Scientist: Which surface of the target does this antibody Fv cover?

Colleague: A patch of helices and loops on an HTH arsR-type domain-containing protein, mixing hydrophobic side chains with exposed backbone. All structures and binding effects here are computed, not measured.

Scientist: The target is: MDMNYNKYDEDAEMLKALAHPVRLCIVNGLLGKGTCNVSFMQNCLGMPQSTVSQHLQKLRVAGIVKGERTGTEITYSVCNPKVEKILEILNT

The starting Fv is: VH: EVQLVQSGAEVKKPGASVKVSCKASGYNITYHVMHWVRQAPGQGLEWIGYINLYYSYTTYRRKFQGRVTMTADTSTSTVYMELSSLRSEDTAVYYCARMINHFIPKSDDYWGQGTLVTVSS VL: DVQVTQSPSSLSASVGDRVTITCRSSQSVLYHNGIYLLSWYLHKPGKAPQLLIYEASTRASGVPDRFSGSGSGTDFTLTISSLQPEDFATYYCQQNQDNTITFGQGTKVEIK

This is the structural model for those sequences.
């Protein structure tokens, strides 16, 4: 049977982006806190701002989080319903 | 259960170095930040810095920059804090701590029992 | 550098008293969605520090409800509604900012 593997591209990229302990921590924290800015996350995670931003970028490209600018800061939130369900399962 | 057990008391002369150990059990030190805090006699708590083993990242309070080094040995689950060029005002009880992480549900605060370091002439 | 000042530096109180300790920071405490990165610790001689309150107002596990925290911006308060014999200790506020931690100078609560 001939299958179109391209229909799985988005889900595969989402799963690859989640397959990292720090990114799972960030996503779980955002789900629990609703939204969060980089400075707050940086202090909670104990890592450089550039490292947090790199992880957020990978999550954003994969369609897991979105950033919204309010004034001089960007706040992040989870914007993927499948990811919310995945994290619910992992937290059981 | 999480436990942090520190090395024993030390007596040092001015100008020497001290290396305090903090052995962790009940979790993997690679995935958690370890803080060091001290209290000199008659003084308040003073944060020294932390180490994030996952990224090999350290941050020290400015007054300790250049005199403190934090390292770890993951095979023995032990974190170290070394303070050099000791002065009498470095006499204190030194604590290691895994402090609460606001992103982790049910995160807890854990402290070592403290290590007395005495610097005397 | 962040400076954190507690008031008073010490106080004498009796069992049953309401005790209020204030903490003032030189910089706005990190805040998002009702959560401030400000904590309160209790410290007794010969013991490790004990977390009482985190996120300005949330009690740590096992901490009695006579302890409460409040505040916003740069000004925060720890309240002990009815002081007990085991509450005689030194109390510290703690701010987490710019990947550093700053403790206040401490408030010693002594038995009158």
């Amino acid at each position: 049977m001939d299958m179109n593997y391209n229909k799985y591209d988005e889900d595969a990229e989402m799963l690859k982006a989640l397959a990292h302990p720090v990114r799972l921590c960030i996503v779980n924290g955002l789900l629990g806190k609703g939204t969060c800015n980089v400075s707050f996350m940086q202090n909670c995670l104990g890592m450089p701002q550039s490292t947090v931003s790199q992880h957020l970028q990978k999550l954003r490209v994969a369609g897991i989080v979105k950033g919204e600018r309010t004034g001089t800061e960007i706040t992040y939130s989870v914007c993927n319903p499948k990811v919310e369900k995945i994290l619910e399962i992992l937290n059981t | 259960e999480v436990q942090l057990v520190q090395s024993g008391a030390e007596v040092k002369k001015p100008g020497a170095s001290v290396k305090v150990s903090c052995k962790a059990s009940g979790y993997n030190i690679t995935y958690h930040v370890m803080h060091w805090v001290r209290q000199a006699p008659g003084q308040g708590l003073e944060w020294i810095g932390y180490i994030n083993l996952y990224y090999s990242y350290t941050t020290y309070r400015r007054k300790f920059q250049g005199r403190v080094t934090m390292t770890a040995d993951t095979s023995t689950s032990t974190v170290y804090m070394e303070l050099s060029s000791l002065r009498s005002e470095d006499t204190a009880v030194y604590y290691c701590a895994r402090m609460i992480n606001h992103f982790i549900p049910k995160s807890d605060d854990y402290w070592g029992q403290g290590t007395l370091v005495t610097v005397s002439s | 550098d962040v400076q954190v000042t507690q008031s008073p530096s010490s106080l004498s109180a009796s069992v049953g008293d309401r005790v209020t300790i204030t903490c003032r920071s030189s910089q706005s405490v990190l805040y998002h969605n009702g959560i401030y990165l400000l904590s309160w610790y209790l410290h007794k001689p010969g013991k490790a520090p004990q977390l009482l309150i985190y996120e300005a107002s949330t009690r740590a596990s096992g901490v009695p409800d006579r302890f409460s925290g409040s505040g916003s911006g740069t000004d925060f308060t720890l309240t002990i509604s009815s002081l007990q014999p085991e509450d005689f200790a030194t109390y510290y506020c703690q701010q987490n900012q710019d990947n550093t931690i700053t403790f206040g100078q401490g408030t010693k609560v002594e038995i009158k």

Numbering runs sequentially along each chain. Binder residues carry VH or VL; the rest are the target's. What does VL Leu30→Phe do, given that the leucine touches Ser39 and Asn43?

Colleague: Predicted binding barely changes, so the start remains the incumbent, our best so far. The ring meets Ser39 and Phe40, while VL His32 trades hydrogen bonds, perhaps offsetting any gain.

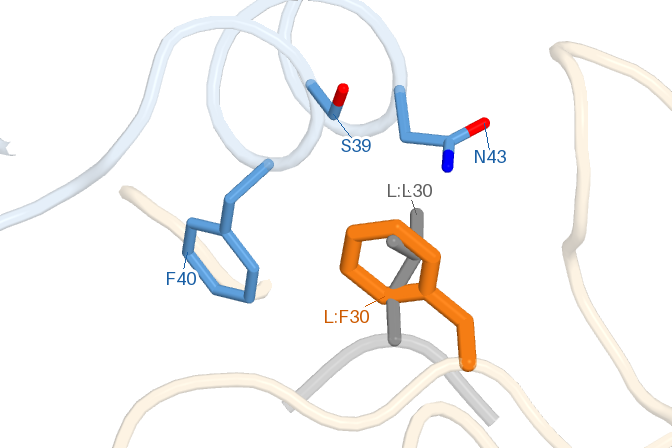
VL Leu30→Phe, old side chain gray and new orange, with target Ser39, Phe40 and Asn43 in blue. In every panel, a dashed line is a polar contact in that particular model; some don't hold up in repeat predictions, and the text doesn't count them.

Scientist: VH Tyr54 hydrogen-bonds to His20 and touches Val22. What about VH Tyr54→Ile?

Colleague: Binding is predicted to hold steady. Isoleucine keeps only Val22, suggesting the His20 bond is dispensable.

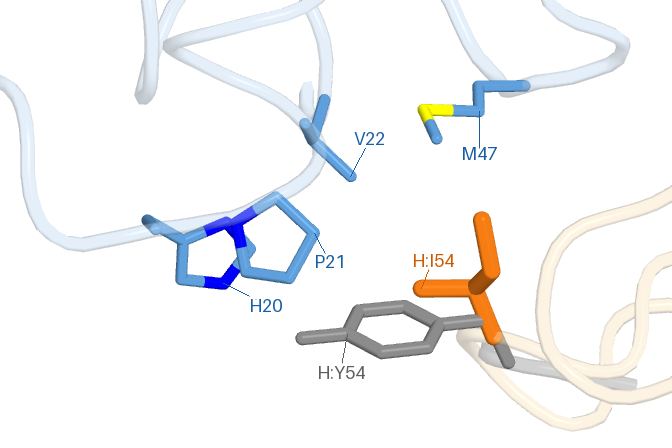
VH Tyr54→Ile near target His20 and Val22.

Scientist: And VH Val33→Asn with VL Asn96→Leu? The valine grazes Leu45 and Gly46; the asparagine bonds to Asn43's backbone.

Colleague: The pair is predicted to strengthen binding and becomes the incumbent. VH Asn33 hydrogen-bonds to Leu45's backbone, and VL Leu96 rests against Asn43. Either substitution could be responsible.

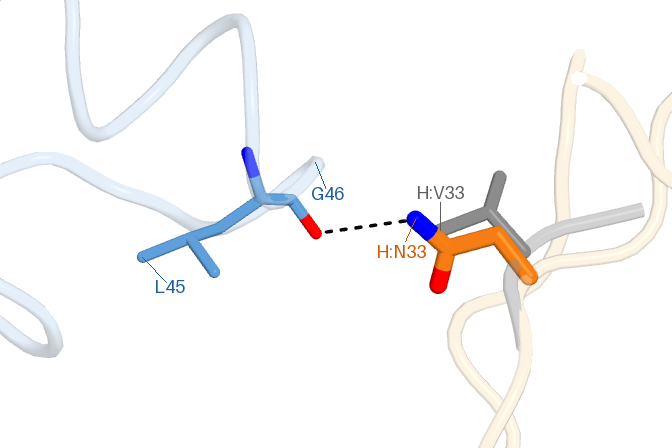
VH Val33→Asn beside target Leu45 and Gly46.

Scientist: VH Phe103 nestles among residues including Ile26, Cys36, Met41 and Leu45. What follows from VH Phe103→Arg?

Colleague: It is predicted to weaken binding greatly. The mutant cannot be placed reliably on the target, but this hydrophobic pocket probably resists burying a charge.

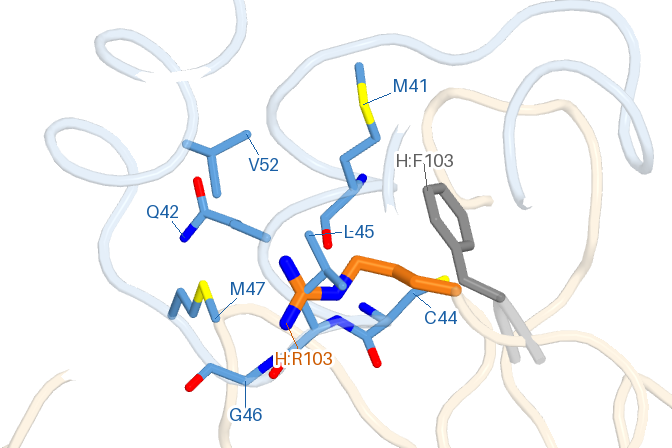
VH Phe103→Arg overlaid on the earlier pose, with target Met41, Cys44 and Leu45.

Scientist: Suppose VH Phe103→Leu accompanies VH Tyr54→Arg, replacing a tyrosine that contacts His20, Pro21 and Val22?

Colleague: Together they are predicted to weaken binding. Arginine touches only Pro21; leucine stays in the pocket but loses contacts, including Ile26 and Cys36. Poorer packing at either site could explain it.

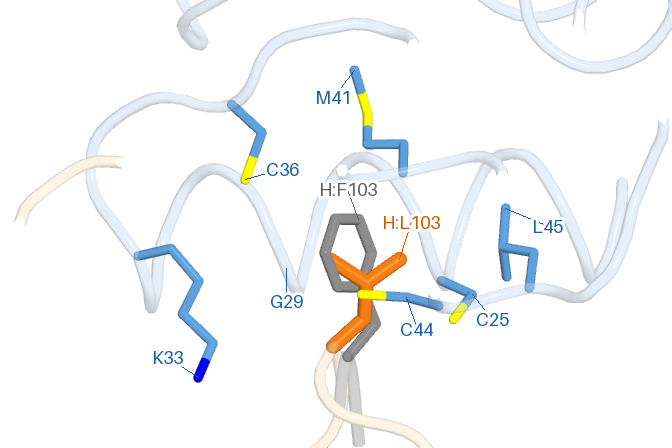
VH Phe103→Leu among target Cys25, Met41 and Leu45.

Scientist: What of VL Leu96→Asp plus VL Asn99→Asp? Both original residues contact Asn43, and the asparagine also bonds to Met47's backbone.

Colleague: Predicted binding is about the same. VL Asp96 makes no lasting contact and VL Asp99 merely brushes Asn43. New contacts elsewhere, such as VH Tyr55 against Pro48, may compensate.

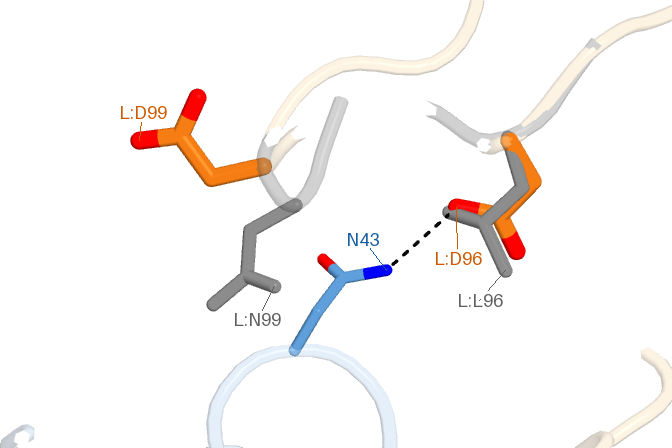
VL Leu96→Asp and VL Asn99→Asp near target Asn43, with the old binder overlaid on the new pose.

Scientist: VH Asn33 bonds to Leu45's backbone. How does VH Asn33→Ser fare?

Colleague: No real change in binding is predicted. Serine just grazes Gly46, so that bond appears inessential.

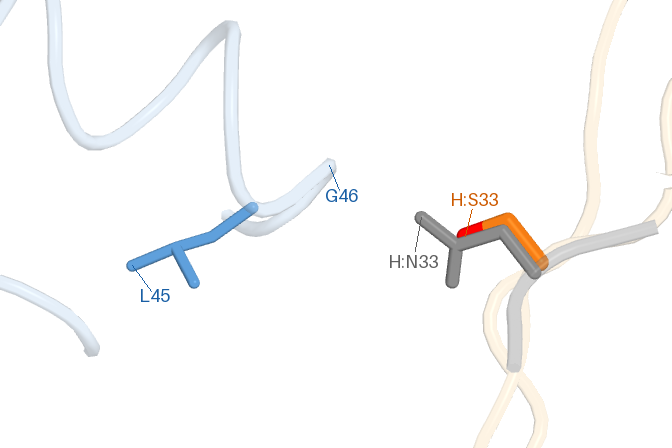
VH Asn33→Ser beside target Leu45 and Gly46.

Scientist: And VL Leu30→Phe on this incumbent, where the leucine touches only Asn43?

Colleague: Here it is predicted to strengthen binding, and is kept. The ring lies against Ser39 and Phe40, while VH Tyr57 gains Gly46 and VH Asn101 gains Cys44. Aromatic packing plausibly helps, but the same ring contacts brought no benefit earlier, so the background seems to matter.

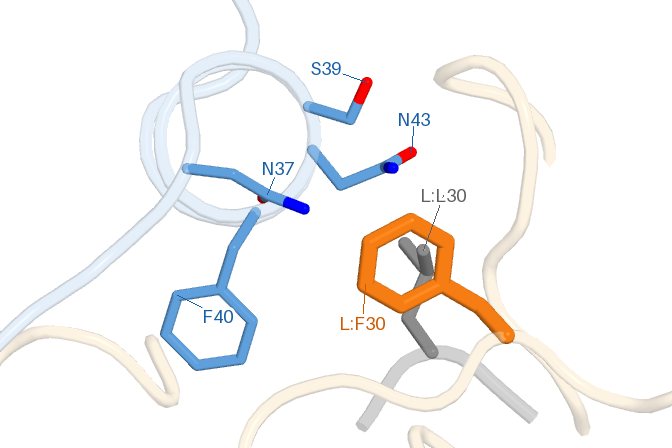
VL Leu30→Phe with target Ser39, Phe40 and Asn43.

Scientist: VH Lys106 has no stable target contact. What about VH Lys106→Gly?

Colleague: It leaves predicted binding much the same. Glycine makes no lasting contact either, although VL Asn33 gains a bond to Thr35.

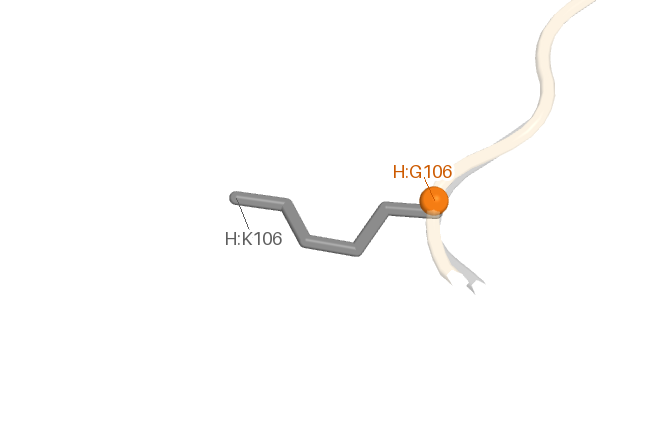
VH Lys106→Gly, with no target residue nearby.

Scientist: What about VL Asn99→Asp alone? The asparagine's backbone bonds to Asn43.

Colleague: This mutant is predicted to weaken binding. That bond survives, but VH His102 loses Cys44. The contacts don't clearly explain why aspartate was tolerated in the earlier pair; its charge may cost more in this background.

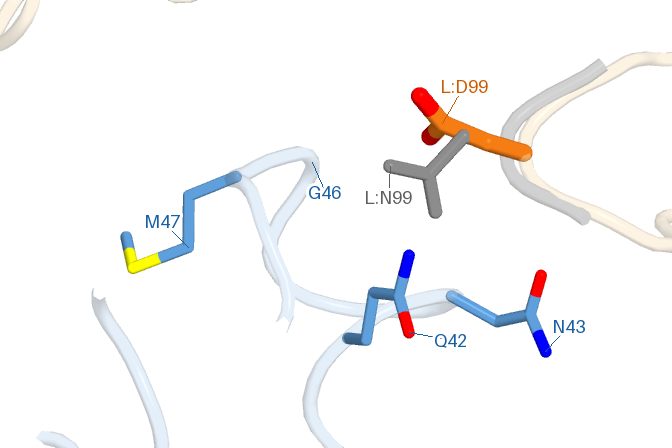
VL Asn99→Asp near target Gln42, Asn43 and Met47.

Scientist: VL His32 touches Cys36 and Phe40 and bonds to Asn37's side chain and backbone. What does VL His32→Asn do?

Colleague: Binding is predicted to weaken. Asparagine bonds to the backbones of Thr35 and Asn37 but misses Asn37's side chain, and some VH contacts lapse. The larger histidine ring probably fits this loop better.

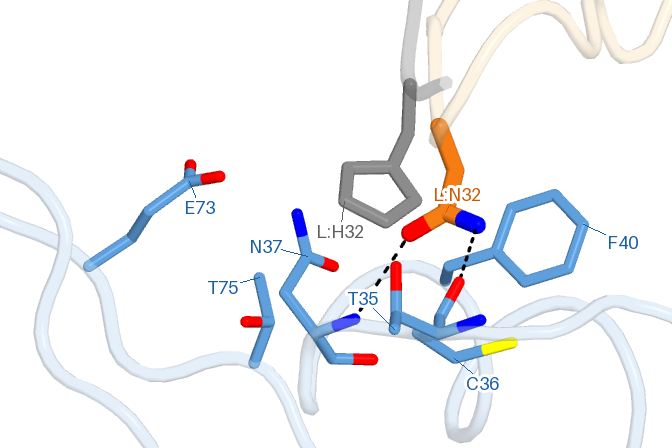
VL His32→Asn with target Thr35, Asn37 and Phe40.

Scientist: And VH Tyr55→Leu? The tyrosine covers Val22, Met47 and Thr51 and bonds to His55.

Colleague: Predicted binding hardly moves. Leucine retains only Met47, so that hydrophobic contact may suffice.

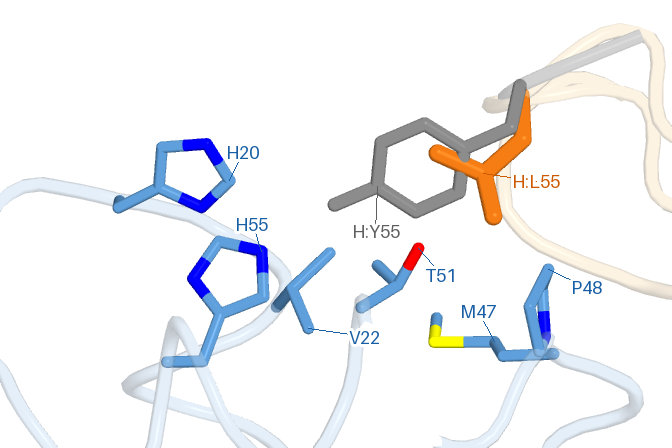
VH Tyr55→Leu near target Val22, Met47 and His55.

Scientist: VH Ile100 makes no persistent target contact. How about VH Ile100→Tyr?

Colleague: The substitution is predicted to strengthen binding and joins the incumbent. Tyrosine also lacks steady contact, while VL Asn33 gains the Thr35 bond that earlier brought no benefit. Contacts don't explain this; tyrosine might support the shape of its own loop, CDR-H3.

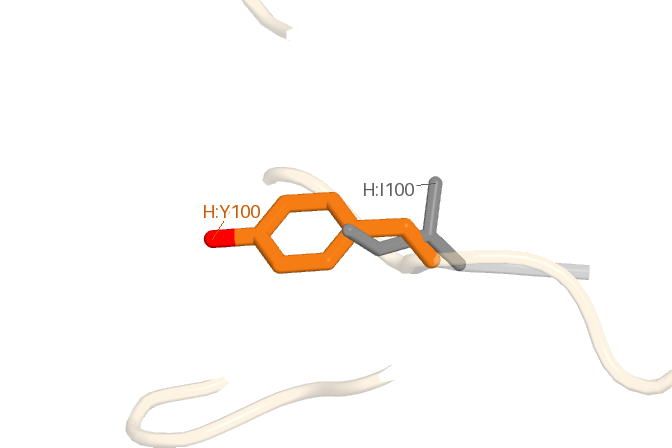
VH Ile100→Tyr, with no target residue nearby.

Scientist: With that tyrosine present, what does VH Lys106→Gly do? The lysine still lacks a target partner.

Colleague: Again, predicted binding is essentially unchanged. Glycine finds no partner either, suggesting this side chain matters little.

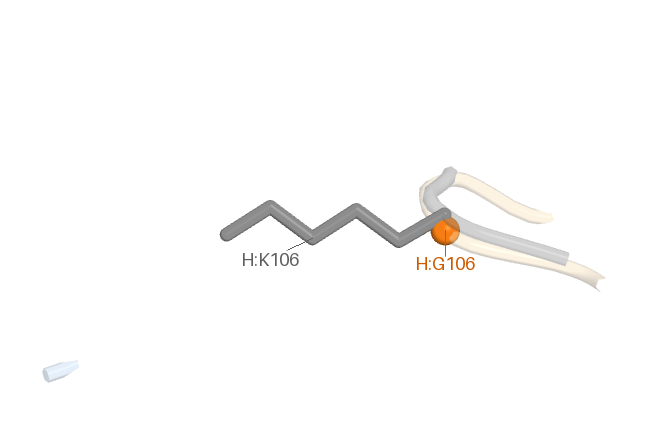
VH Lys106→Gly, with no target residue in range.

Scientist: And VH Leu53→Ile, another position without steady target contact?

Colleague: Binding is expected to stay level. Isoleucine doesn't engage the target either, and its similar chemistry probably disturbs little.

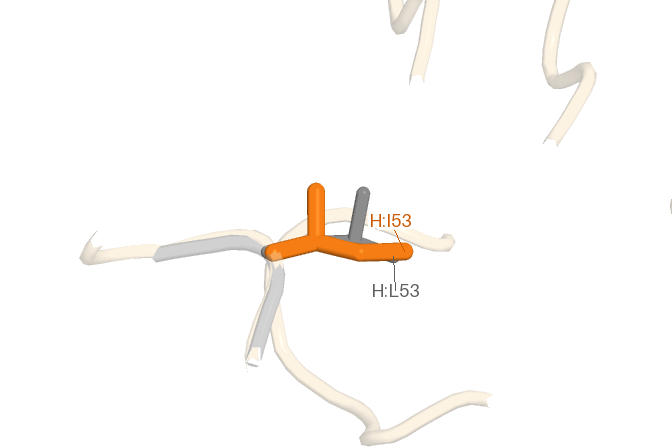
VH Leu53→Ile, with no target residue nearby.

Scientist: VH Tyr57 lies along Gly46, Met47 and Pro48, and VL Leu96 touches Asn43. What about VH Tyr57→Gln with VL Leu96→Asn?

Colleague: The combination is predicted to weaken binding. Glutamine keeps only Pro48, asparagine bonds to Asn43, and VH Tyr50 loses its bond to Gly46's backbone. Reduced aromatic coverage is a plausible cause, but the substitutions' effects can't be separated.

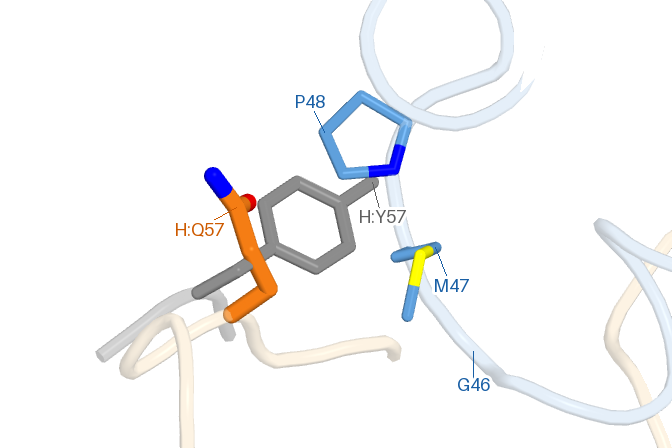
VH Tyr57→Gln beside target Gly46, Met47 and Pro48.

Scientist: Which design comes out best overall?

Colleague: The one carrying VH Val33→Asn, VH Ile100→Tyr, VL Leu30→Phe and VL Asn96→Leu, which together are predicted to strengthen binding greatly over the start: VH: EVQLVQSGAEVKKPGASVKVSCKASGYNITYHNMHWVRQAPGQGLEWIGYINLYYSYTTYRRKFQGRVTMTADTSTSTVYMELSSLRSEDTAVYYCARMYNHFIPKSDDYWGQGTLVTVSS VL: DVQVTQSPSSLSASVGDRVTITCRSSQSVFYHNGIYLLSWYLHKPGKAPQLLIYEASTRASGVPDRFSGSGSGTDFTLTISSLQPEDFATYYCQQLQDNTITFGQGTKVEIK

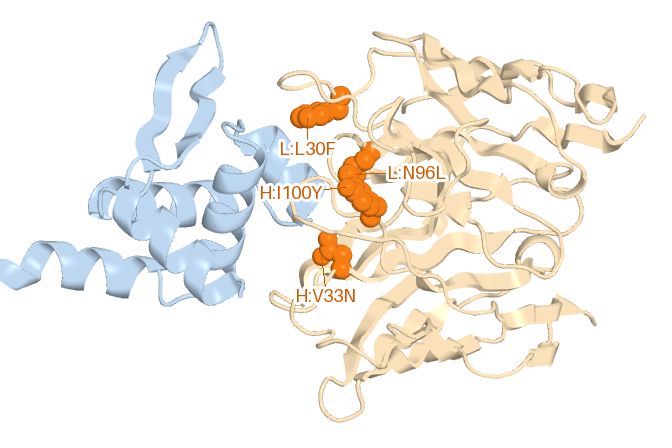
The final complex, target pale blue and binder pale orange, with side chains differing from the start as orange spheres.

Scientist: So what does this target want from a binder?

Colleague: The predictions favor aromatic packing surrounded by hydrogen bonds. VH Phe103 fills the hydrophobic pocket around Met41 and Leu45, VL Phe30 meets Phe40 in a suitable background, and VL His32 offers a polar ring to the Asn37 loop. VH Tyr57 probably helps by covering Gly46 through Pro48, and tyrosine at VH 100 seems to act indirectly. VH Tyr50 and VH Asn52 bond to target backbone, and VL Glu55 forms a salt bridge with Lys33, though no mutant tests them.

VH positions 33, 53, 54, 55 and 106 each tolerate a substitution, so a visible contact need not be essential. The predictions argue most strongly against arginine at VH 103, and also against asparagine at VL 32 and aspartate introduced alone at VL 99.